A minibinder against the Inhibitor I9 domain of Arabidopsis SBT5.6

A phenylalanine lies exposed on a strand of the target, the Inhibitor I9 domain of the subtilisin-like protease SBT5.6 from Arabidopsis thaliana, and two helices of a 77-residue minibinder meet over its ring. All structures and binding effects described here come from computation, not from experiment.

Target sequence: VYIVYFGEHKGDKAFHEIEEHHHSYLQSVKESEEDARASLLYSYKHSINGFAAELTPDQASKLEKLAEVVSVFKSHPRK

Starting binder: QLSRISQQFNAILESPEREQRFIDAFPAEVAEIKRLAAAQVAAGEPKNGATAEEAYDEGYQLGMMRLFRKEVARLQQ

A model of the two together, with the target as the first chain:
Amino acid sequence: VYIVYFGEHKGDKAFHEIEEHHHSYLQSVKESEEDARASLLYSYKHSINGFAAELTPDQASKLEKLAEVVSVFKSHPRK
Amino acid sequence: QLSRISQQFNAILESPEREQRFIDAFPAEVAEIKRLAAAQVAAGEPKNGATAEEAYDEGYQLGMMRLFRKEVARLQQ
């Protein structure tokens, strides 16, 4: 699981617009819309803009290079 | 390969001692990060078999990345 951070939420966009934006970024590195939809685990849209998804290391690296993506990092399970 | 800042942050998460030192340095900020992570999970739905506990943990880590980047920026001014 990888976490994608877009930066601070400005509060001037509707939640569905933010979620659609997250999905569009996933589609840009996945093989199909179905694969992108199946990989999304959670969209964070209230105060911080980001999402958690199942990505390969190559897909995560590609996402981090996109202009609006601030950081991508691997999720570390809490134990 | 991910950026250096992402690698540095993951190194903190992989070390319970380093993570705890970071938490202890920013107690009010971390308390707010936990509150927000819980509130966001309560407000939305995990997808594709994800659990609320997993969504909380990932939201917490997202908030910690934001805090980490703010601290890195402060030290570079």

That phenylalanine is the target's Phe73. The binder's first helix runs beside it, the fourth helix crosses the strands bearing target Ile3, Tyr5 and Tyr44, and the loop before the fourth helix follows target residues Arg37 to Tyr42. Every substitution is in the binder. Each variant is built on the running best, initially the starting binder, and compared with it.

Variant 1. L36Q and Q40D both alter the third helix. Leu36 only grazes target Ser47, while Gln40 hydrogen-bonds to Ser47, rests against Tyr44 and His46, and bonds through its backbone to Tyr42. Predicted affinity increases, and the pair enters the running best. Gln36 now lies against Ser47, and Asp40 gives up the Tyr44 contact but adds hydrogen bonds to the backbone of His46 and Ser47. Polar side chains seem to suit this target loop, although the two contributions cannot be separated.

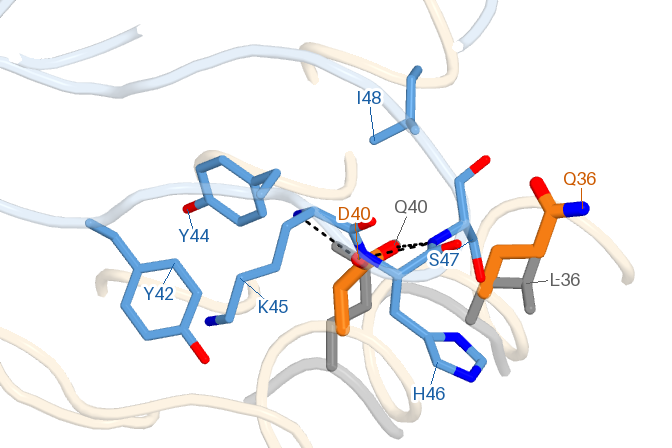
Q40D and L36Q beside target Tyr44, His46 and Ser47, with old side chains in gray, new ones in orange and target residues in blue. Each close-up shows one of several predicted models, with close polar atoms joined by dashes; a bond that most other predictions lack is treated as absent in the text.

Variant 2. K70R changes a fourth-helix lysine that has no lasting contact with the target. The substitution is predicted to be neutral and is not kept. Arginine finds no partner either, so exchanging one positive side chain for another probably leaves the interface undisturbed.

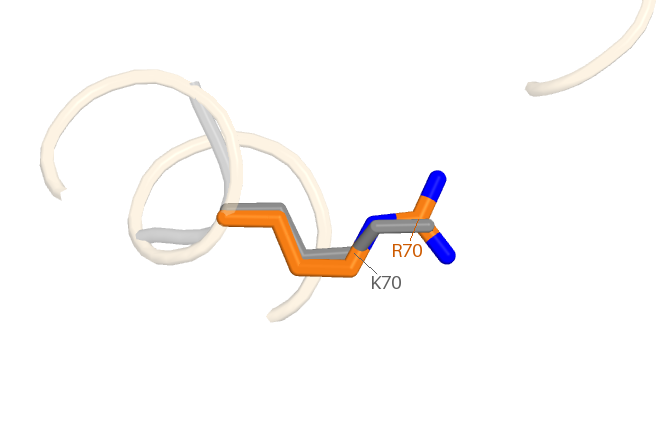
K70R, with no target residue near enough to be drawn.

Variant 3. E14M replaces a first-helix glutamate that leans on target His76 and hydrogen-bonds to it. The variant comes out far behind in the prediction. Methionine hardly reaches His76, and the binder's N-terminus also loosens: Gln1 loses target Ser61, and Leu2 loses Ala60 and Glu64. The glutamate may help hold the whole first helix in position, which a side chain without its carboxylate cannot do.

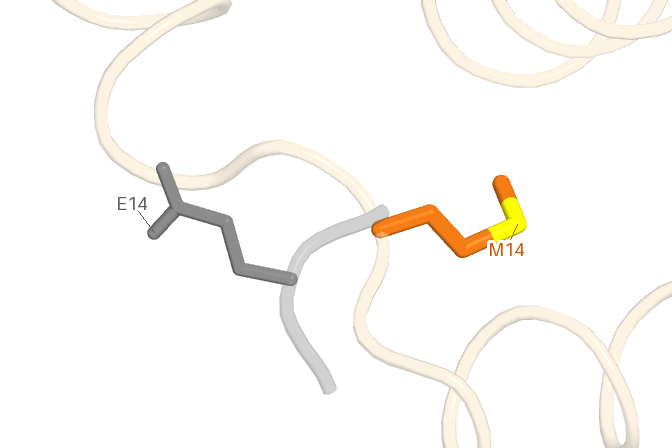
E14M, with the old binder laid onto the new pose and no target residue close enough to show.

Variant 4. K47R falls in the binder's loop, where Lys47 touches target Leu40 and Leu41 and forms a backbone-to-backbone hydrogen bond with Leu41. Predicted affinity is essentially unchanged, and lysine stays. Arginine retains the bond and the Leu41 contact, though not the one with Leu40. This position probably works mainly through its backbone.

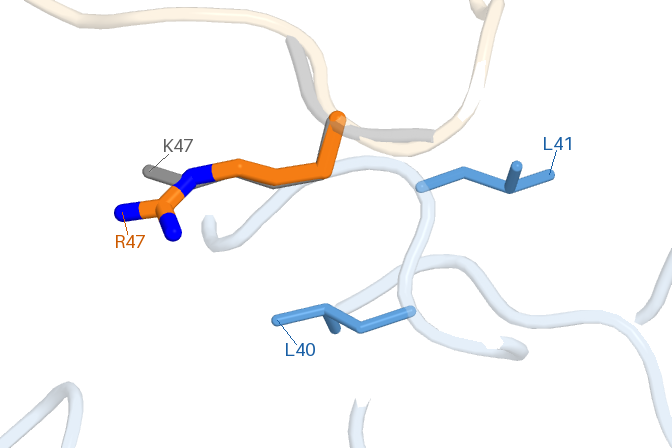
K47R next to target Leu40 and Leu41.

Variant 5. E58D shortens a fourth-helix glutamate that sits against target Ile3 and Ala52. The change is predicted to be beneficial and is carried forward. Aspartate keeps both contacts and gains a hydrogen bond to target Ser75. The shorter side chain may place its charge more comfortably beside these nonpolar residues, though the new bond need not be the cause of the gain.

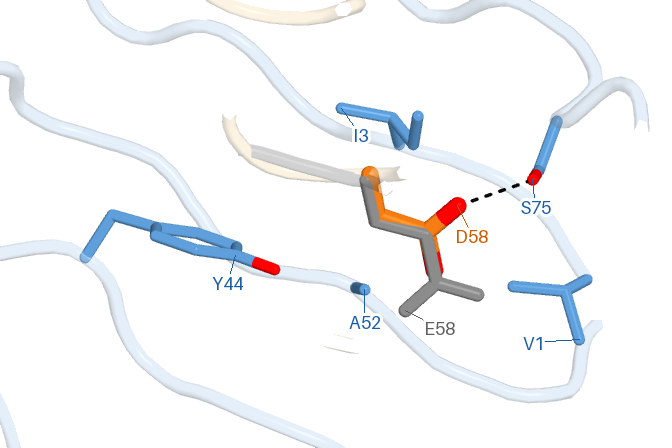
E58D among target Ile3, Ala52 and Ser75.

Variant 6. N48V replaces a loop asparagine that touches target Ala38 and hydrogen-bonds to the backbone of Arg37, Ala38 and Leu40. Predicted affinity decreases sharply. Valine makes none of these bonds and merely brushes target Leu40 and Leu41. Exposed backbone at the end of a helix needs polar partners, and the small amide of asparagine appears well placed to supply them.

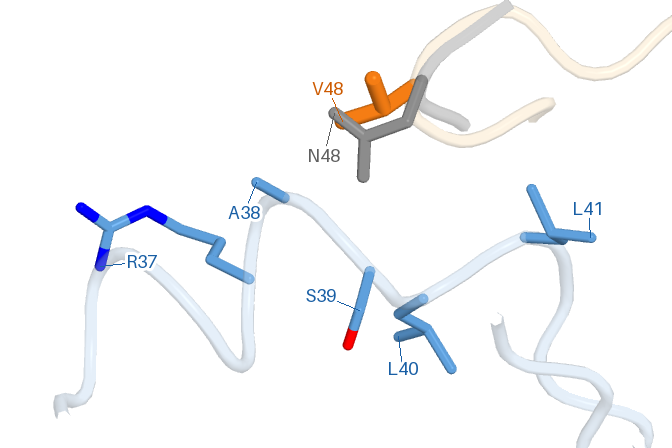
N48V facing the target segment from Arg37 to Leu41.

Variant 7. E45Q alters a loop residue in marginal contact with target Tyr42, and M65F alters a fourth-helix methionine lying on target Ser71 and Phe73. Together they come out behind in the prediction. Gln45 is as marginal as the glutamate was. Phe65 keeps the old contacts and reaches target Tyr5, but binder Glu14 loses His76 and binder Gln61 loses Ile3. A rigid ring may displace its neighbours where methionine can bend, although an effect of the lost charge at position 45 cannot be excluded.

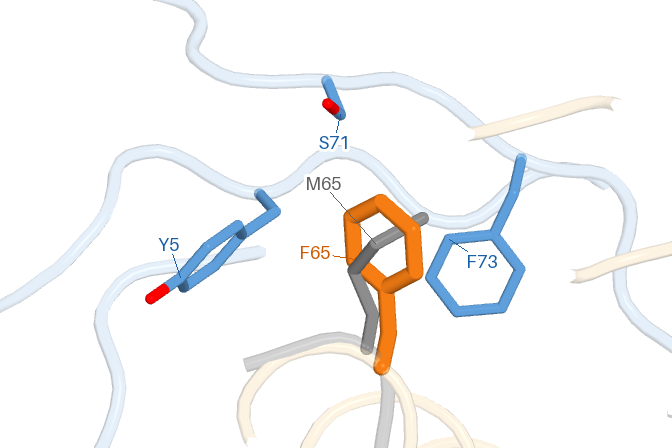
M65F over target Tyr5, Ser71 and Phe73.

Variant 8. R4E reverses a first-helix charge that makes no regular contact with the target, and K47L replaces the loop lysine that lies along target Leu41. The pair is predicted to be neutral and is set aside. Glu4 remains out of contact, while Leu47 touches Leu40 and Leu41 and preserves the backbone bond. As with arginine, the side chain at position 47 seems to matter little.

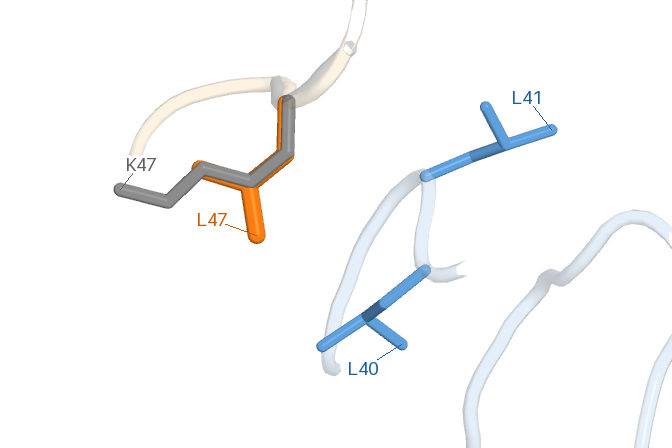
K47L alongside target Leu40 and Leu41.

Variant 9. P46E replaces a loop proline resting on target Tyr42. R69Y replaces a fourth-helix arginine that contacts target Tyr5 and Val70 and hydrogen-bonds to Ser71. The combination is predicted to be deleterious. Glu46 still meets Tyr42, but Tyr69 keeps only Val70, and new contacts nearby, including a bond from binder Ser6 to Ser71, evidently do not compensate. The cost could come from losing the arginine's reach, the proline's rigidity, or both.

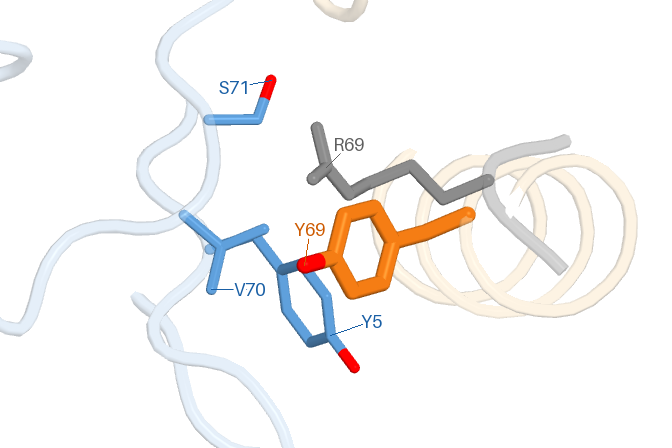
R69Y near target Tyr5, Val70 and Ser71.

Variant 10. K47R, at the loop position that pairs with target Leu41, is combined with R69M, at the arginine that spans target Tyr5, Val70 and Ser71. The prediction puts this variant far behind. Arg47 preserves the backbone bond, whereas Met69 has no bond to Ser71 and only skims Tyr5 and Val70. Since K47R alone was neutral in variant 4, R69M is the likely cause. Neither methionine nor tyrosine reproduces the hydrogen bond made by arginine's long, polar side chain.

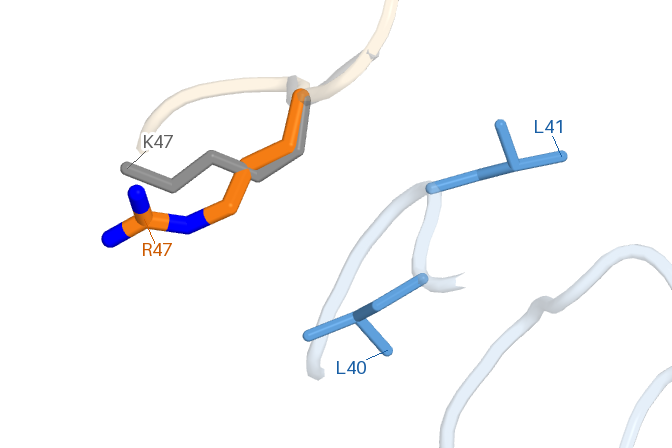
K47R beside target Leu40 and Leu41.

Variant 11. L62R changes the fourth-helix leucine that nestles among target Ile3, Tyr5, Tyr44, Ile48 and Gly50. A large decrease in predicted affinity follows. Arginine reaches all of these except Gly50, but binder Gln61 loses Ile3 and binder Arg69 loses Tyr5. A new salt bridge from binder Lys47 to target Glu19 does not make up the difference. Burying a charge in this hydrophobic patch is probably costly, however similar the contacts look.

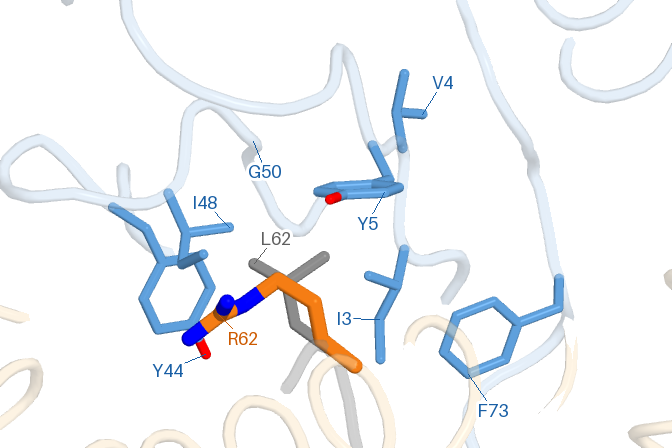
L62R amid target Ile3, Tyr5, Tyr44, Ile48 and Gly50.

Variant 12. D58Q replaces the aspartate adopted in variant 5, which touches target Ile3 and Ala52 and bonds to Ser75. Predicted affinity holds about level, so aspartate remains. Glutamine keeps Ile3 and Ala52 but not the Ser75 bond, and binder Gln61 slips off Ile3. The bond therefore seems dispensable. Glutamate's disadvantage may lie in carrying a charge at that length, but the contacts do not settle this.

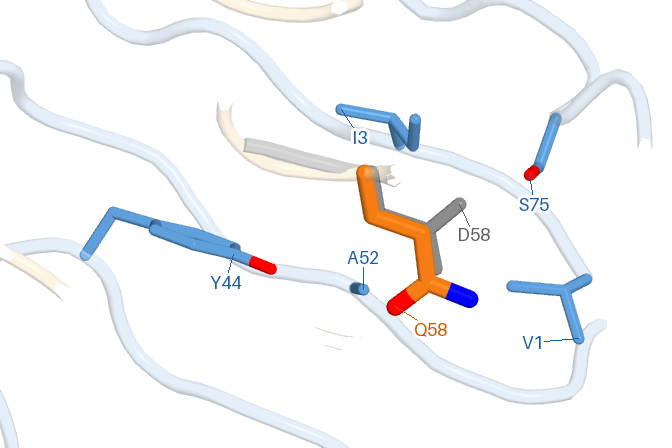
D58Q among target Ile3, Ala52 and Ser75.

Variant 13. N48I replaces the asparagine bonded to the backbone of target Arg37, Ala38 and Leu40, and L62V shortens the leucine in the patch around target Tyr5 and Tyr44. The pair is predicted to be strongly deleterious. The new isoleucine has only a faint contact with target Leu41. Val62 gains Phe73 but loses Tyr44 and Gly50, and the backbone bonds from binder Asp40 and Val41 to Tyr42 disappear. Given variant 6, losing the asparagine could be enough, so the cost of Val62 itself is unknown.

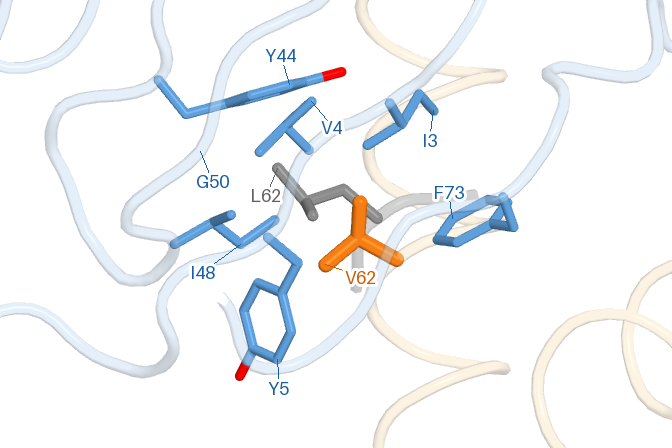
L62V amid target Ile3, Tyr5, Tyr44, Ile48 and Phe73.

Variant 14. L2I alters the leucine near the N-terminus that lies against target Ala60, Glu64 and Val72, and N48Q lengthens the asparagine that bonds to the target backbone around Ala38. Predicted affinity decreases steeply. Ile2 makes only glancing contacts, and Gln48 touches Ala38 without forming the hydrogen bonds. Both substitutions are chemically conservative, which suggests that exact shape matters at one or both positions.

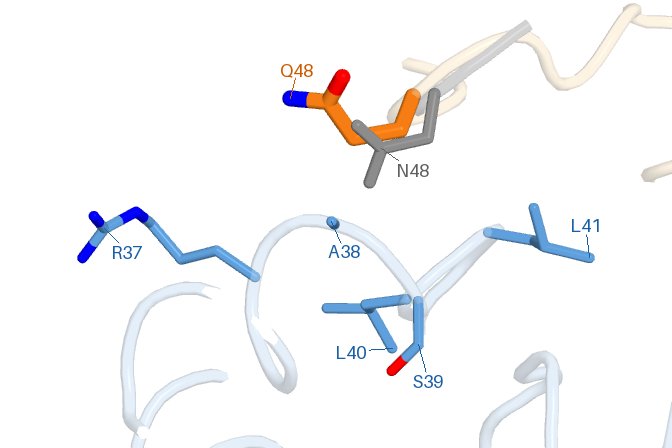
N48Q facing target Arg37, Ala38 and Leu40.

Variant 15. L2R replaces the same leucine, between target Ala60, Glu64 and Val72, while E14D shortens the glutamate resting on target His76. This variant finishes far behind in the prediction. Arg2 leaves Ala60 and Val72 and bonds to the backbone of target Glu64, Leu66 and Val69, and Asp14 scarcely reaches His76. Binder Gln1, Ser3 and Asn10 lose their hydrogen bonds to Ser61, Glu64 and Lys74, respectively. Either substitution could have unseated the first helix, and the new bonds do not appear to repay that.

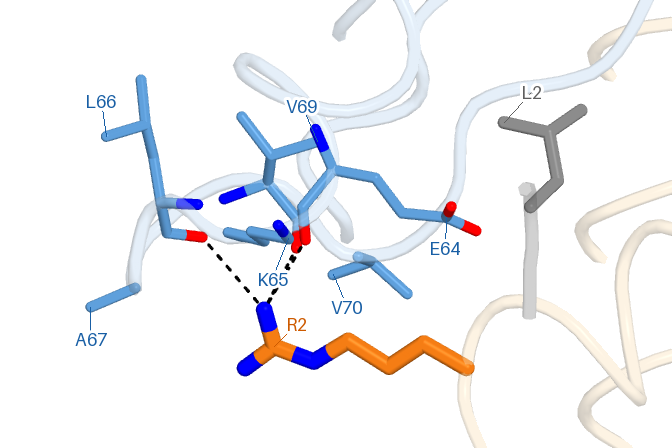
L2R near target Glu64, Leu66 and Val69, with the old binder laid onto the new pose.

Variant 16. S6H enlarges a first-helix serine that hydrogen-bonds to target Glu64 and the backbone of Val72. E19R reverses the charge of a second-helix glutamate in a salt bridge with target Arg78. The predicted effect is strongly deleterious. His6 keeps only the Glu64 bond, Arg19 has little contact with His76 or Arg78, and binder Gln1 and Leu2 lose contacts with the target helix. Crowding at position 6 and repulsion from Arg78 are both plausible causes.

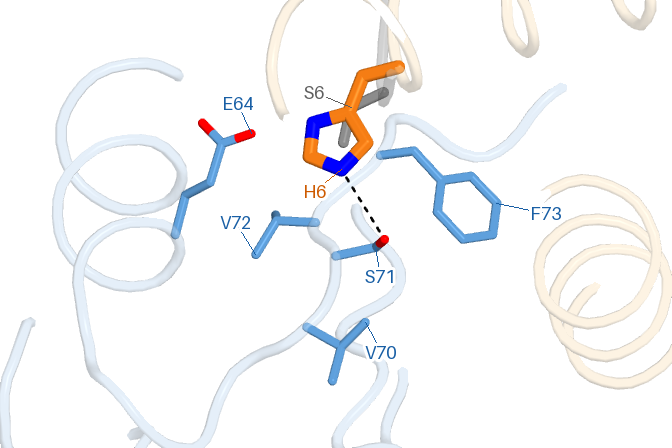
S6H beside target Glu64, Val72 and Phe73.

Variant 17. F9I removes the first-helix ring that meets target Phe73, and E19N removes the charge paired with target Arg78. Predicted affinity decreases greatly. Neither new side chain stays in contact with the target, and binder Ser6 and Asn10 lose their bonds to the backbone of Val72 and Lys74. Binder Asp57 takes up a salt bridge with Arg78, without rescuing the variant. The aromatic contact, the original salt bridge or both probably help seat this side of the binder.

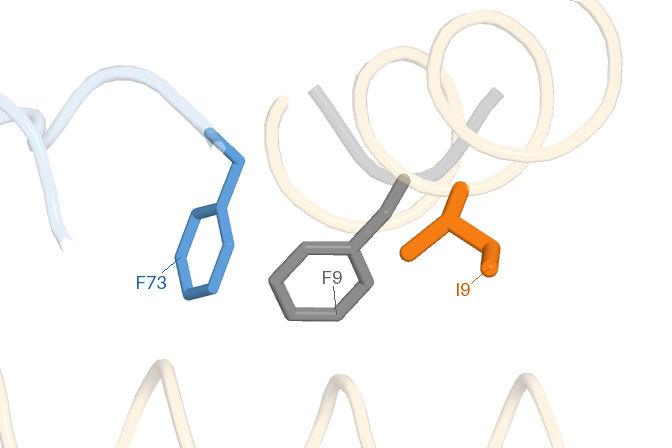
F9I opposite target Phe73.

Variant 18. N48E puts an acid in place of the asparagine bonded to target Arg37, Ala38 and Leu40, and L62W enlarges the leucine lodged among target Ile3, Tyr5 and Tyr44. The variant falls far behind in the prediction. No reliable bound arrangement emerges, so its contacts cannot be described. On chemical grounds, glutamate cannot donate hydrogen bonds to backbone carbonyls, and tryptophan may be too large for the leucine's space.

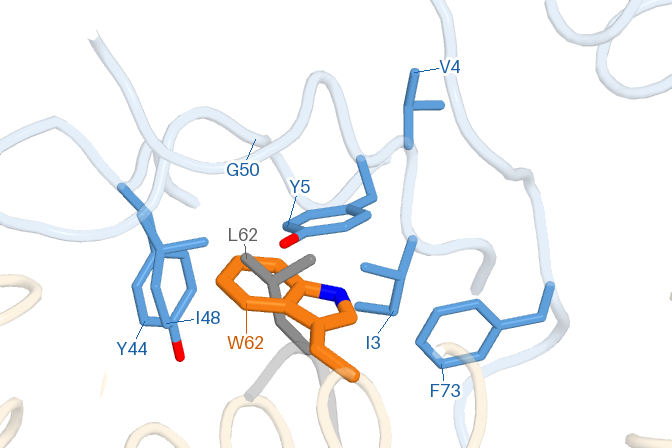
L62W with target Ile3, Tyr5, Tyr44, Ile48 and Phe73.

Variant 19. A28E changes a third-helix alanine that does not engage the target, and G63W changes a fourth-helix glycine that just brushes target Ile48. The pair comes out ahead in the prediction and becomes the running best. Glu28 makes no regular contact, while Trp63 lies against target Ser47 and Ile48. Binder Asn10 gains Phe73, and binder Gln36 and Asp40 give up part of their contact with Ser47. The tryptophan plausibly covers surface that glycine left open, but it was not tested without A28E.

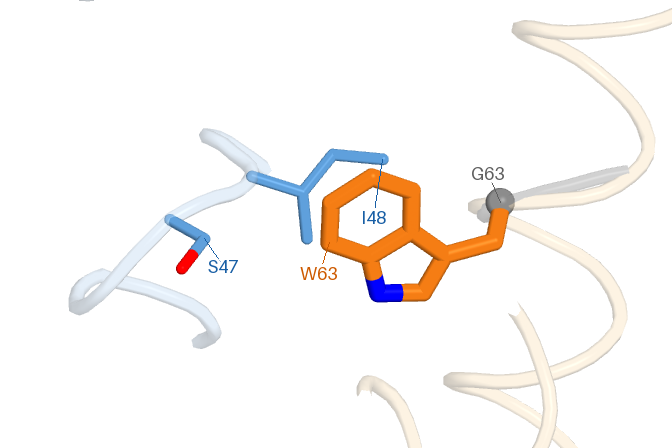
G63W against target Ser47 and Ile48.

The best design overall is variant 19, which carries A28E, L36Q, Q40D, E58D and G63W. Its modelled interface is confident, and it comes out far ahead of the starting binder in the prediction.

Final binder: QLSRISQQFNAILESPEREQRFIDAFPEEVAEIKRQAAADVAAGEPKNGATAEEAYDDGYQLWMMRLFRKEVARLQQ

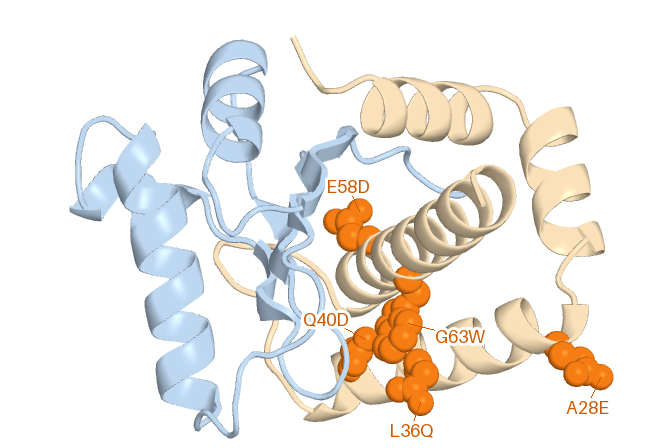
The final complex, with the target in pale blue, the binder in pale orange and the side chains that differ from the start as orange spheres.

The predictions favor a binder with a hydrophobic centre and precisely placed polar groups around it. The clearest preferences are for leucine at binder position 62, in the patch formed by target Ile3, Tyr5, Tyr44 and Ile48; asparagine at 48, against the backbone of target Arg37, Ala38 and Leu40; and glutamate at 14, beside target His76. Arginine at 69, reaching target Ser71, is also well supported. Evidence from paired substitutions alone favors keeping binder Leu2, Ser6, Phe9, Glu19, Pro46 and Met65.

The predicted gains come with polar residues at binder positions 36 and 40 near target His46 and Ser47, aspartate in place of glutamate at 58 (glutamine does about as well), and tryptophan at 63 over target Ile48, tested together with Glu28. Binder positions 4, 47 and 70 tolerate the substitutions tried. The changes to avoid, according to the predictions, are a buried charge at 62, loss of the backbone-directed hydrogen bonds at 48, and substitutions that loosen the first helix, even when they add contacts elsewhere.